A tryptophan, flanked by tyrosines on the same helix, is the most distinctive residue of this site on an IPExxxVDY family protein from Hydrotalea. The binder is a helical minibinder of 82 residues.

Target: MIKQKLDISQMSHDYFDETFIMGIIAPIKNYYFVWMLNNFLDLDFALSTESNIVLHKKNRIYHFNLYKALQPELNLVHLLFHNQCDGEPLLPELKHFDFIWLMKGNGMQNELGVAIAEKIKPLNQVQLVTEIIPDQIKNISNLII

Starting binder: SVTREDIEEAIRALRESLRSGKIRRMDGNYAAEVLLDIESGNELRRRIVEIAYRVAESESQEEKRELLEEQIELLEKILAAL

Predicted structure:
Amino acid sequence: MIKQKLDISQMSHDYFDETFIMGIIAPIKNYYFVWMLNNFLDLDFALSTESNIVLHKKNRIYHFNLYKALQPELNLVHLLFHNQCDGEPLLPELKHFDFIWLMKGNGMQNELGVAIAEKIKPLNQVQLVTEIIPDQIKNISNLII
Amino acid sequence: SVTREDIEEAIRALRESLRSGKIRRMDGNYAAEVLLDIESGNELRRRIVEIAYRVAESESQEEKRELLEEQIELLEKILAAL
Repeated sequence: MIKQKLDISQMSHDYFDETFIMGIIAPIKNYYFVWMLNNFLDLDFALSTESNIVLHKKNRIYHFNLYKALQPELNLVHLLFHNQCDGEPLLPELKHFDFIWLMKGNGMQNELGVAIAEKIKPLNQVQLVTEIIPDQIKNISNLII
Repeated sequence: SVTREDIEEAIRALRESLRSGKIRRMDGNYAAEVLLDIESGNELRRRIVEIAYRVAESESQEEKRELLEEQIELLEKILAAL
């Protein structure tokens, strides 16, 4: 069930205050990447059946896969977005990235996000991991669920 | 168009899940998604997809283990038919 409560512009202002976001270039299938992350980091990412990201562009509808994992011991929610649907990127500014990983939580600290990024960089077929600064991305509100 | 290597990778991932001792909700989805390009009427594909749903719904690690072992057997049948 998709929950819609507030004006998107107001949600953008507050939504990203307690987040860490990274972009990942890994030219592998999303199901292999998700499996690899779950096994390596002991997470339980699963495809969200209640929320899909939908964009209306070029007279059609694009649906982007979203995987969600809860890490309650750290008060974190992990949102992994597949950044492509039929050649259309979820974030056009980041069109070369295959995945966008957003970590959100009451005590989200940059050091935790950096540590995770450093852990996944040596994984097979991961070519680049870089932090995404939400204020620098015009279309960042596409990540709000 | 699924390849022999795609199926072999799926089998390796399932075996790694079985070896790790902790089977996750999406561990049955690898095989199901690898086979999305095969004709939707294929009986082996249908069974593999059905097992993926059961893995996601199960709360029993032993049941999940048995389900993944079944997926491997079905993938091996597909591989043998290529």

Every structure and outcome here is computed, and none has been confirmed by experiment. Each variant is compared with the template, meaning the best design so far.

## A13W

Q: The binder's A13, in helix 1, rests against target W35. Is A13W a good idea or a bad idea for binding?

A: A bad idea; predicted binding drops. No reliable pose emerges, perhaps because a second large ring has no room beside W35.

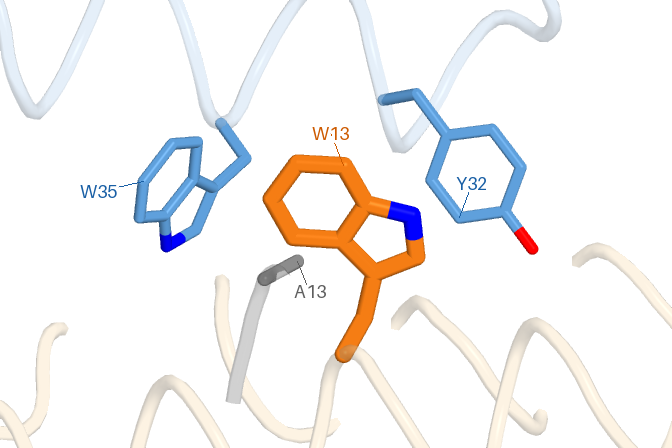
A13W beside target Y32 and W35, with the old side chain gray, the new one orange and target residues blue. The close-ups each come from a single predicted structure, whose polar contacts are dashed; the description keeps to bonds found in a majority of the models.

## E33N

Q: The binder's E33, in helix 2, lies against target Y31. Does E33N tighten or loosen the modelled complex?

A: It loosens it, and the binder's placement becomes uncertain. Asparagine may be too short, or the negative charge may matter.

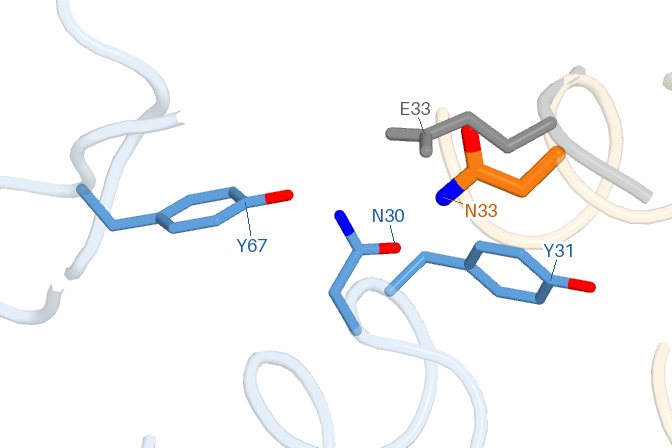
E33N overlaid on the template's pose, near target Y31 and Y67.

## E16M, D27Y and E33Q

Q: In the binder, E16 leans on target W35, D27 grazes it, and E33 meets target Y31. With E16M, D27Y and E33Q, would binding remain the same?

A: No, it is predicted to decrease, with no dependable pose. Three acidic side chains go at once, so none can be singled out.

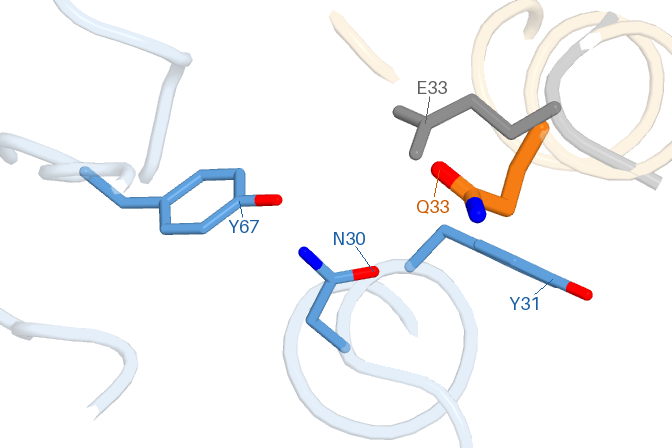
E33Q overlaid on the template's pose, near target Y31 and Y67.

## E33M

Q: E33M puts a flexible, nonpolar side chain where glutamate touches target Y31. Does this variant outperform the template?

A: No, it underperforms in the prediction and finds no clear placement. Length alone apparently cannot replace the carboxylate.

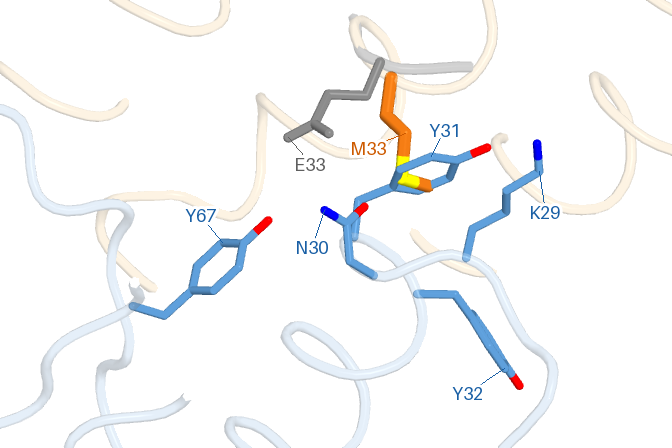
E33M overlaid on the template's pose, near target Y31, Y32 and Y67.

## S17V

Q: The binder's S17, in helix 1, hydrogen bonds to target W35. True or false: S17V weakens binding.

A: True, predicted binding weakens, and the pose is unresolved. Valine has no hydroxyl, so losing the hydrogen bond is a likely cause.

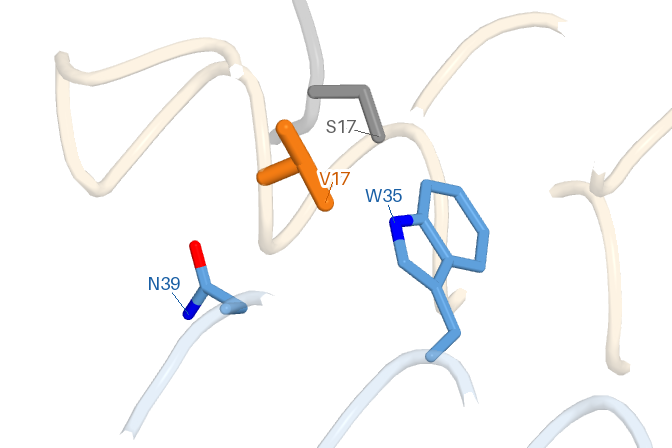
S17V beside target W35 and N39.

## E9Q

Q: The binder's E9, in helix 1, has no lasting contact with the target. Is E9Q a good idea or a bad one?

A: A good idea; predicted affinity rises, and E9Q joins the template. Q9 only brushes target Y32, which hardly explains the gain.

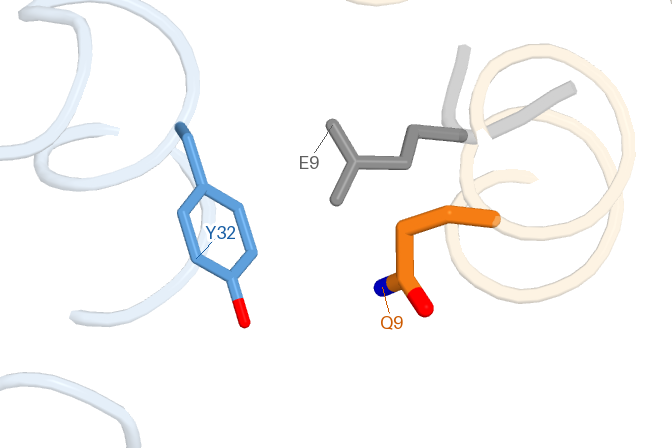
E9Q beside target Y32.

## S17T

Q: S17T adds a methyl group to the serine that hydrogen bonds to target W35. Does it tighten or loosen the modelled complex?

A: It tightens it greatly and is carried forward. T17 keeps the bond to W35. Elsewhere, binder D6 gains a salt bridge to target K29, Q9 settles against target Y32, and R24 against target N39, while the binder's loop loses backbone-mediated hydrogen bonds to target L43 and D44. Threonine has valine's shape but retains a hydroxyl, which suggests that extra bulk helps when hydrogen bonding survives.

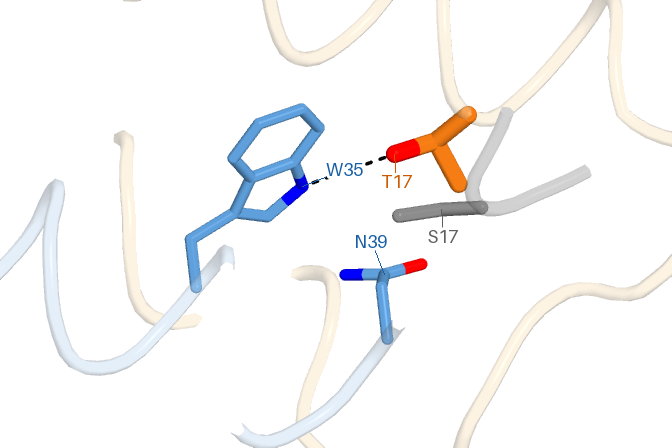
S17T beside target W35 and N39.

## R24L

Q: The binder's loop residue R24 hydrogen bonds to target N38 and N39 and forms a salt bridge with target D42. If R24L were the only difference, would binding remain the same?

A: No, predicted binding falls sharply, leaving no trustworthy pose. This polar patch probably needs a side chain with the charge or hydrogen bond donors that leucine lacks.

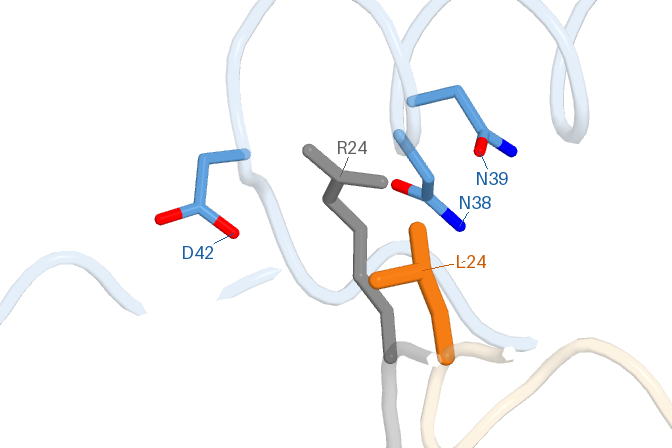
R24L beside target N38, N39 and D42.

## E33W

Q: The binder's E33 now touches target Y31 and Y67 and hydrogen bonds to Y67. Does E33W outperform the template?

A: No, it is predicted to underperform badly, and its placement is unclear. Tryptophan is bulky and presumably cannot replace glutamate as a hydrogen bond acceptor.

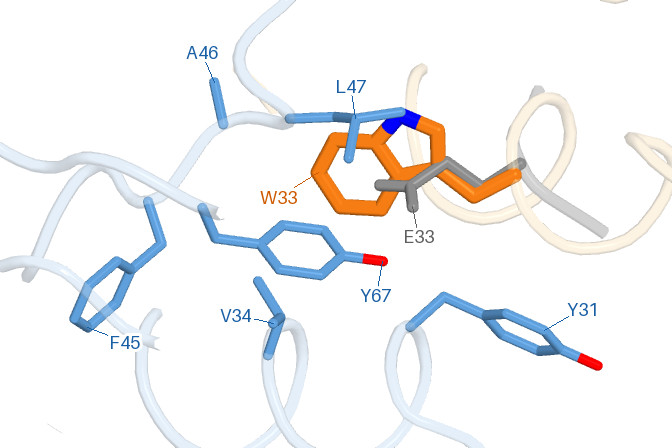
E33W among target Y31, L47 and Y67.

## A13K

Q: True or false: A13K, replacing the alanine against target W35, makes a weaker binder.

A: True, and far weaker in the model. No pose is convincing, which again suggests little space for a long side chain.

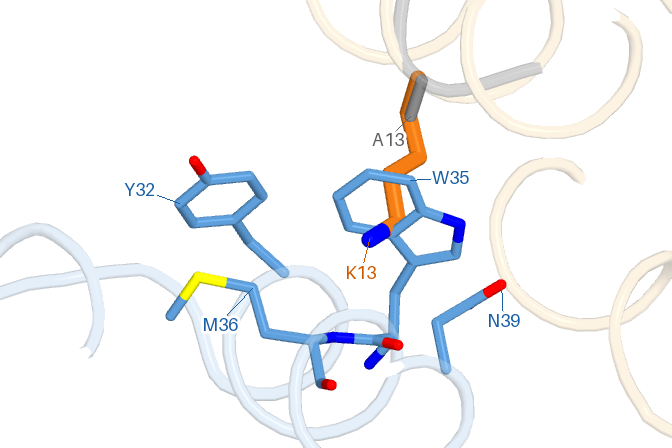
A13K overlaid on the template's pose, near target Y32, W35 and N39.

## E33M with Q9 and T17

Q: With binder E33 now reaching both target Y31 and Y67, is E33M a good idea or a bad one?

A: A bad idea; predicted binding drops steeply, without a settled pose. Nonpolar contact again seems a poor substitute for the carboxylate.

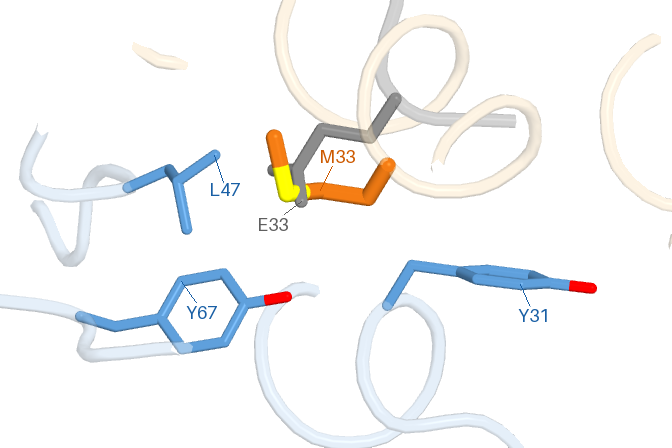
E33M beside target Y31, L47 and Y67.

## A13D, R24Y and Y30L

Q: Binder A13 touches target W35, R24 pairs with target D42, and Y30, in helix 2, spans target Y31, Y32 and W35. Do A13D, R24Y and Y30L together tighten or loosen the modelled complex?

A: They loosen it greatly, and the pose shifts. D13 still touches W35, Y24 makes a hydrogen bond to D42 in place of the salt bridge, and L30 no longer reaches Y32. Binder E33 also loses its hydrogen bond to target Y67. Any of the three edits could contribute.

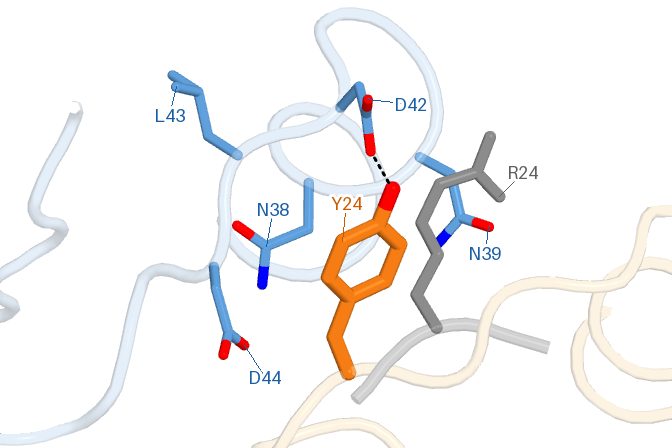
R24Y beside target N38, N39, D42, L43 and D44.

## D6E

Q: The binder's D6, in helix 1, forms a salt bridge with target K29. With D6E alone, would binding remain the same?

A: No, it is expected to decrease. E6 keeps the bridge, so the contacts leave the loss unexplained. A longer side chain may cost more to hold still.

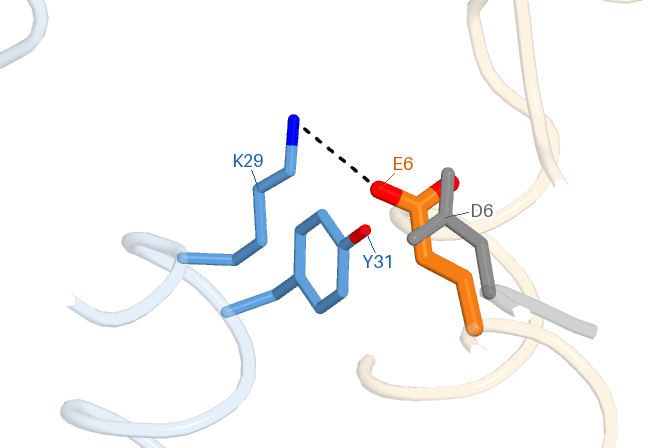
D6E beside target K29 and Y31.

## V34A

Q: The binder's V34, in helix 2, sits against target Y31. Does V34A outperform the template?

A: No, they perform alike in the model, and valine stays. A34 still touches Y31, so valine's extra methyl groups seem to add little.

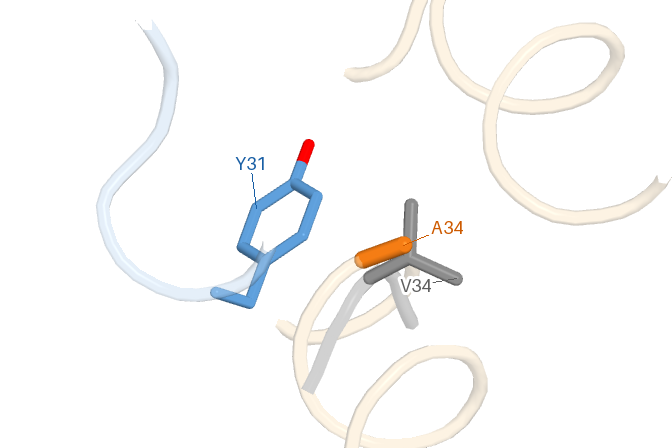
V34A beside target Y31.

## K22R, M26L and E33I

Q: Binder K22, in the loop, pairs with target D42. In helix 2, M26 touches target D44 and A46, and E33 meets target Y31 and Y67. True or false: combining K22R, M26L and E33I weakens binding.

A: True, predicted binding is much weaker, and no firm pose remains. Losing E33 is a plausible cause given the earlier variants, but it is not isolated here.

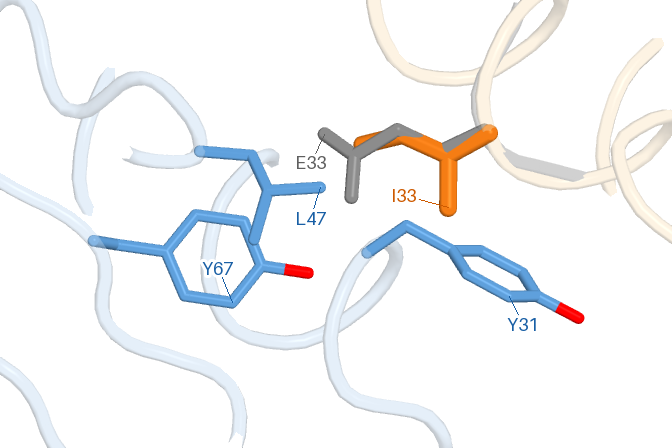
E33I overlaid on the template's pose, near target Y31, L47 and Y67.

## A13D

Q: What about A13D on its own, at the alanine facing target W35: good idea or bad idea?

A: A bad idea; computed binding falls a long way, and the placement is doubtful. Pressing a carboxylate against the ring probably strips it of water with little in return.

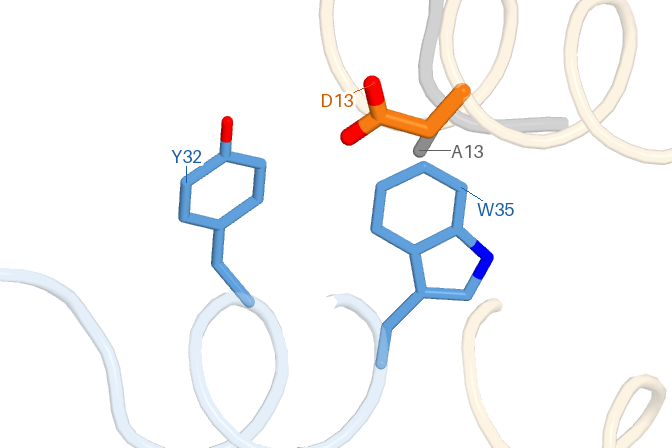
A13D beside target Y32 and W35.

## T17H, V34L and A56K

Q: Binder T17 hydrogen bonds to target W35, V34 touches target Y31, and A56, in helix 3, makes no consistent contact. Do T17H, V34L and A56K tighten or loosen the modelled complex?

A: They tighten it, and all three enter the template. H17 lies against target W35 and N39 and hydrogen bonds to N39. L34 still touches Y31, and K56 stays off the interface. Binder L14 gains contact with W35 as E16 loses it, and R24 gives up its bond to the backbone of target N38. Histidine may suit this spot by combining a ring with hydrogen bonding, though no single edit can take the credit.

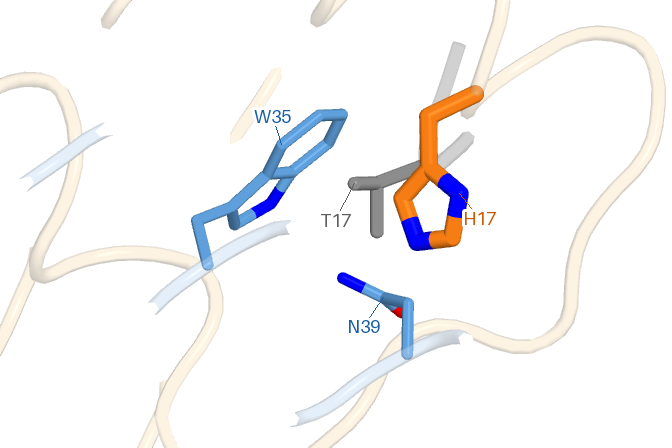
T17H beside target W35 and N39.

## K77E

Q: The binder's K77, in helix 4, has no stable contact with the target. If K77E were the only difference, would binding remain the same?

A: Yes, predicted binding is about the same, and the template keeps K77. E77 makes no steady contact either, so the reversed charge is probably too distant to matter.

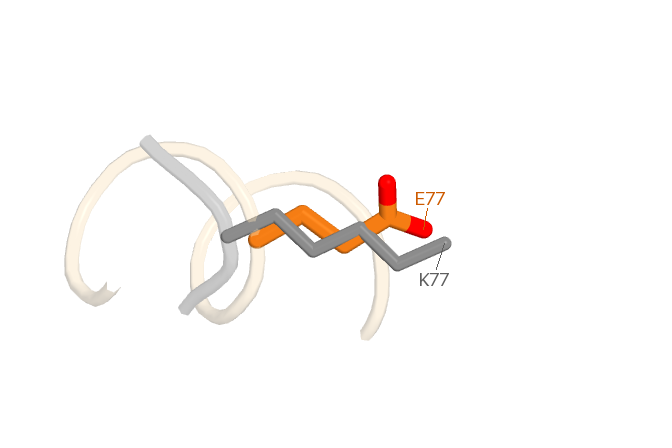
K77E, with no target residue near enough to draw.

## What this target wants

The best design overall carries E9Q, S17H, V34L and A56K. Its interface is modelled with confidence, and it is predicted to bind far better than the starting binder.

Final binder: SVTREDIEQAIRALREHLRSGKIRRMDGNYAAELLLDIESGNELRRRIVEIAYRVKESESQEEKRELLEEQIELLEKILAAL

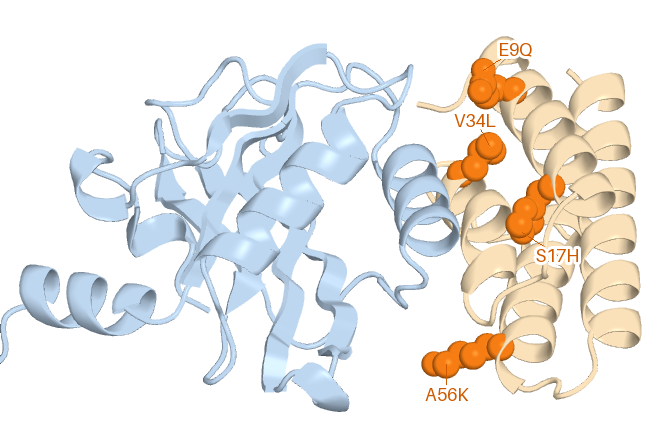
The final complex, with the target pale blue, the binder pale orange and side chains that differ from the start as orange spheres.

Around target W35, the predictions favor a small alanine at binder position 13 and a side chain that can hydrogen bond at 17: threonine, or histidine in the company of L34 and K56. Binder Y30 covers the target's three aromatic rings, though it is never edited alone. Glutamate at 33 suits target Y31 and Y67 better than any replacement tried, while 34 appears to accept nonpolar side chains of several sizes.

At the polar edges, the predictions favor binder R24 facing target N39 and D42, aspartate over glutamate at 6 facing target K29, and glutamine over glutamate at 9. They argue against bulk or charge at 13, valine at 17, leucine at 24 and removing the carboxylate at 33.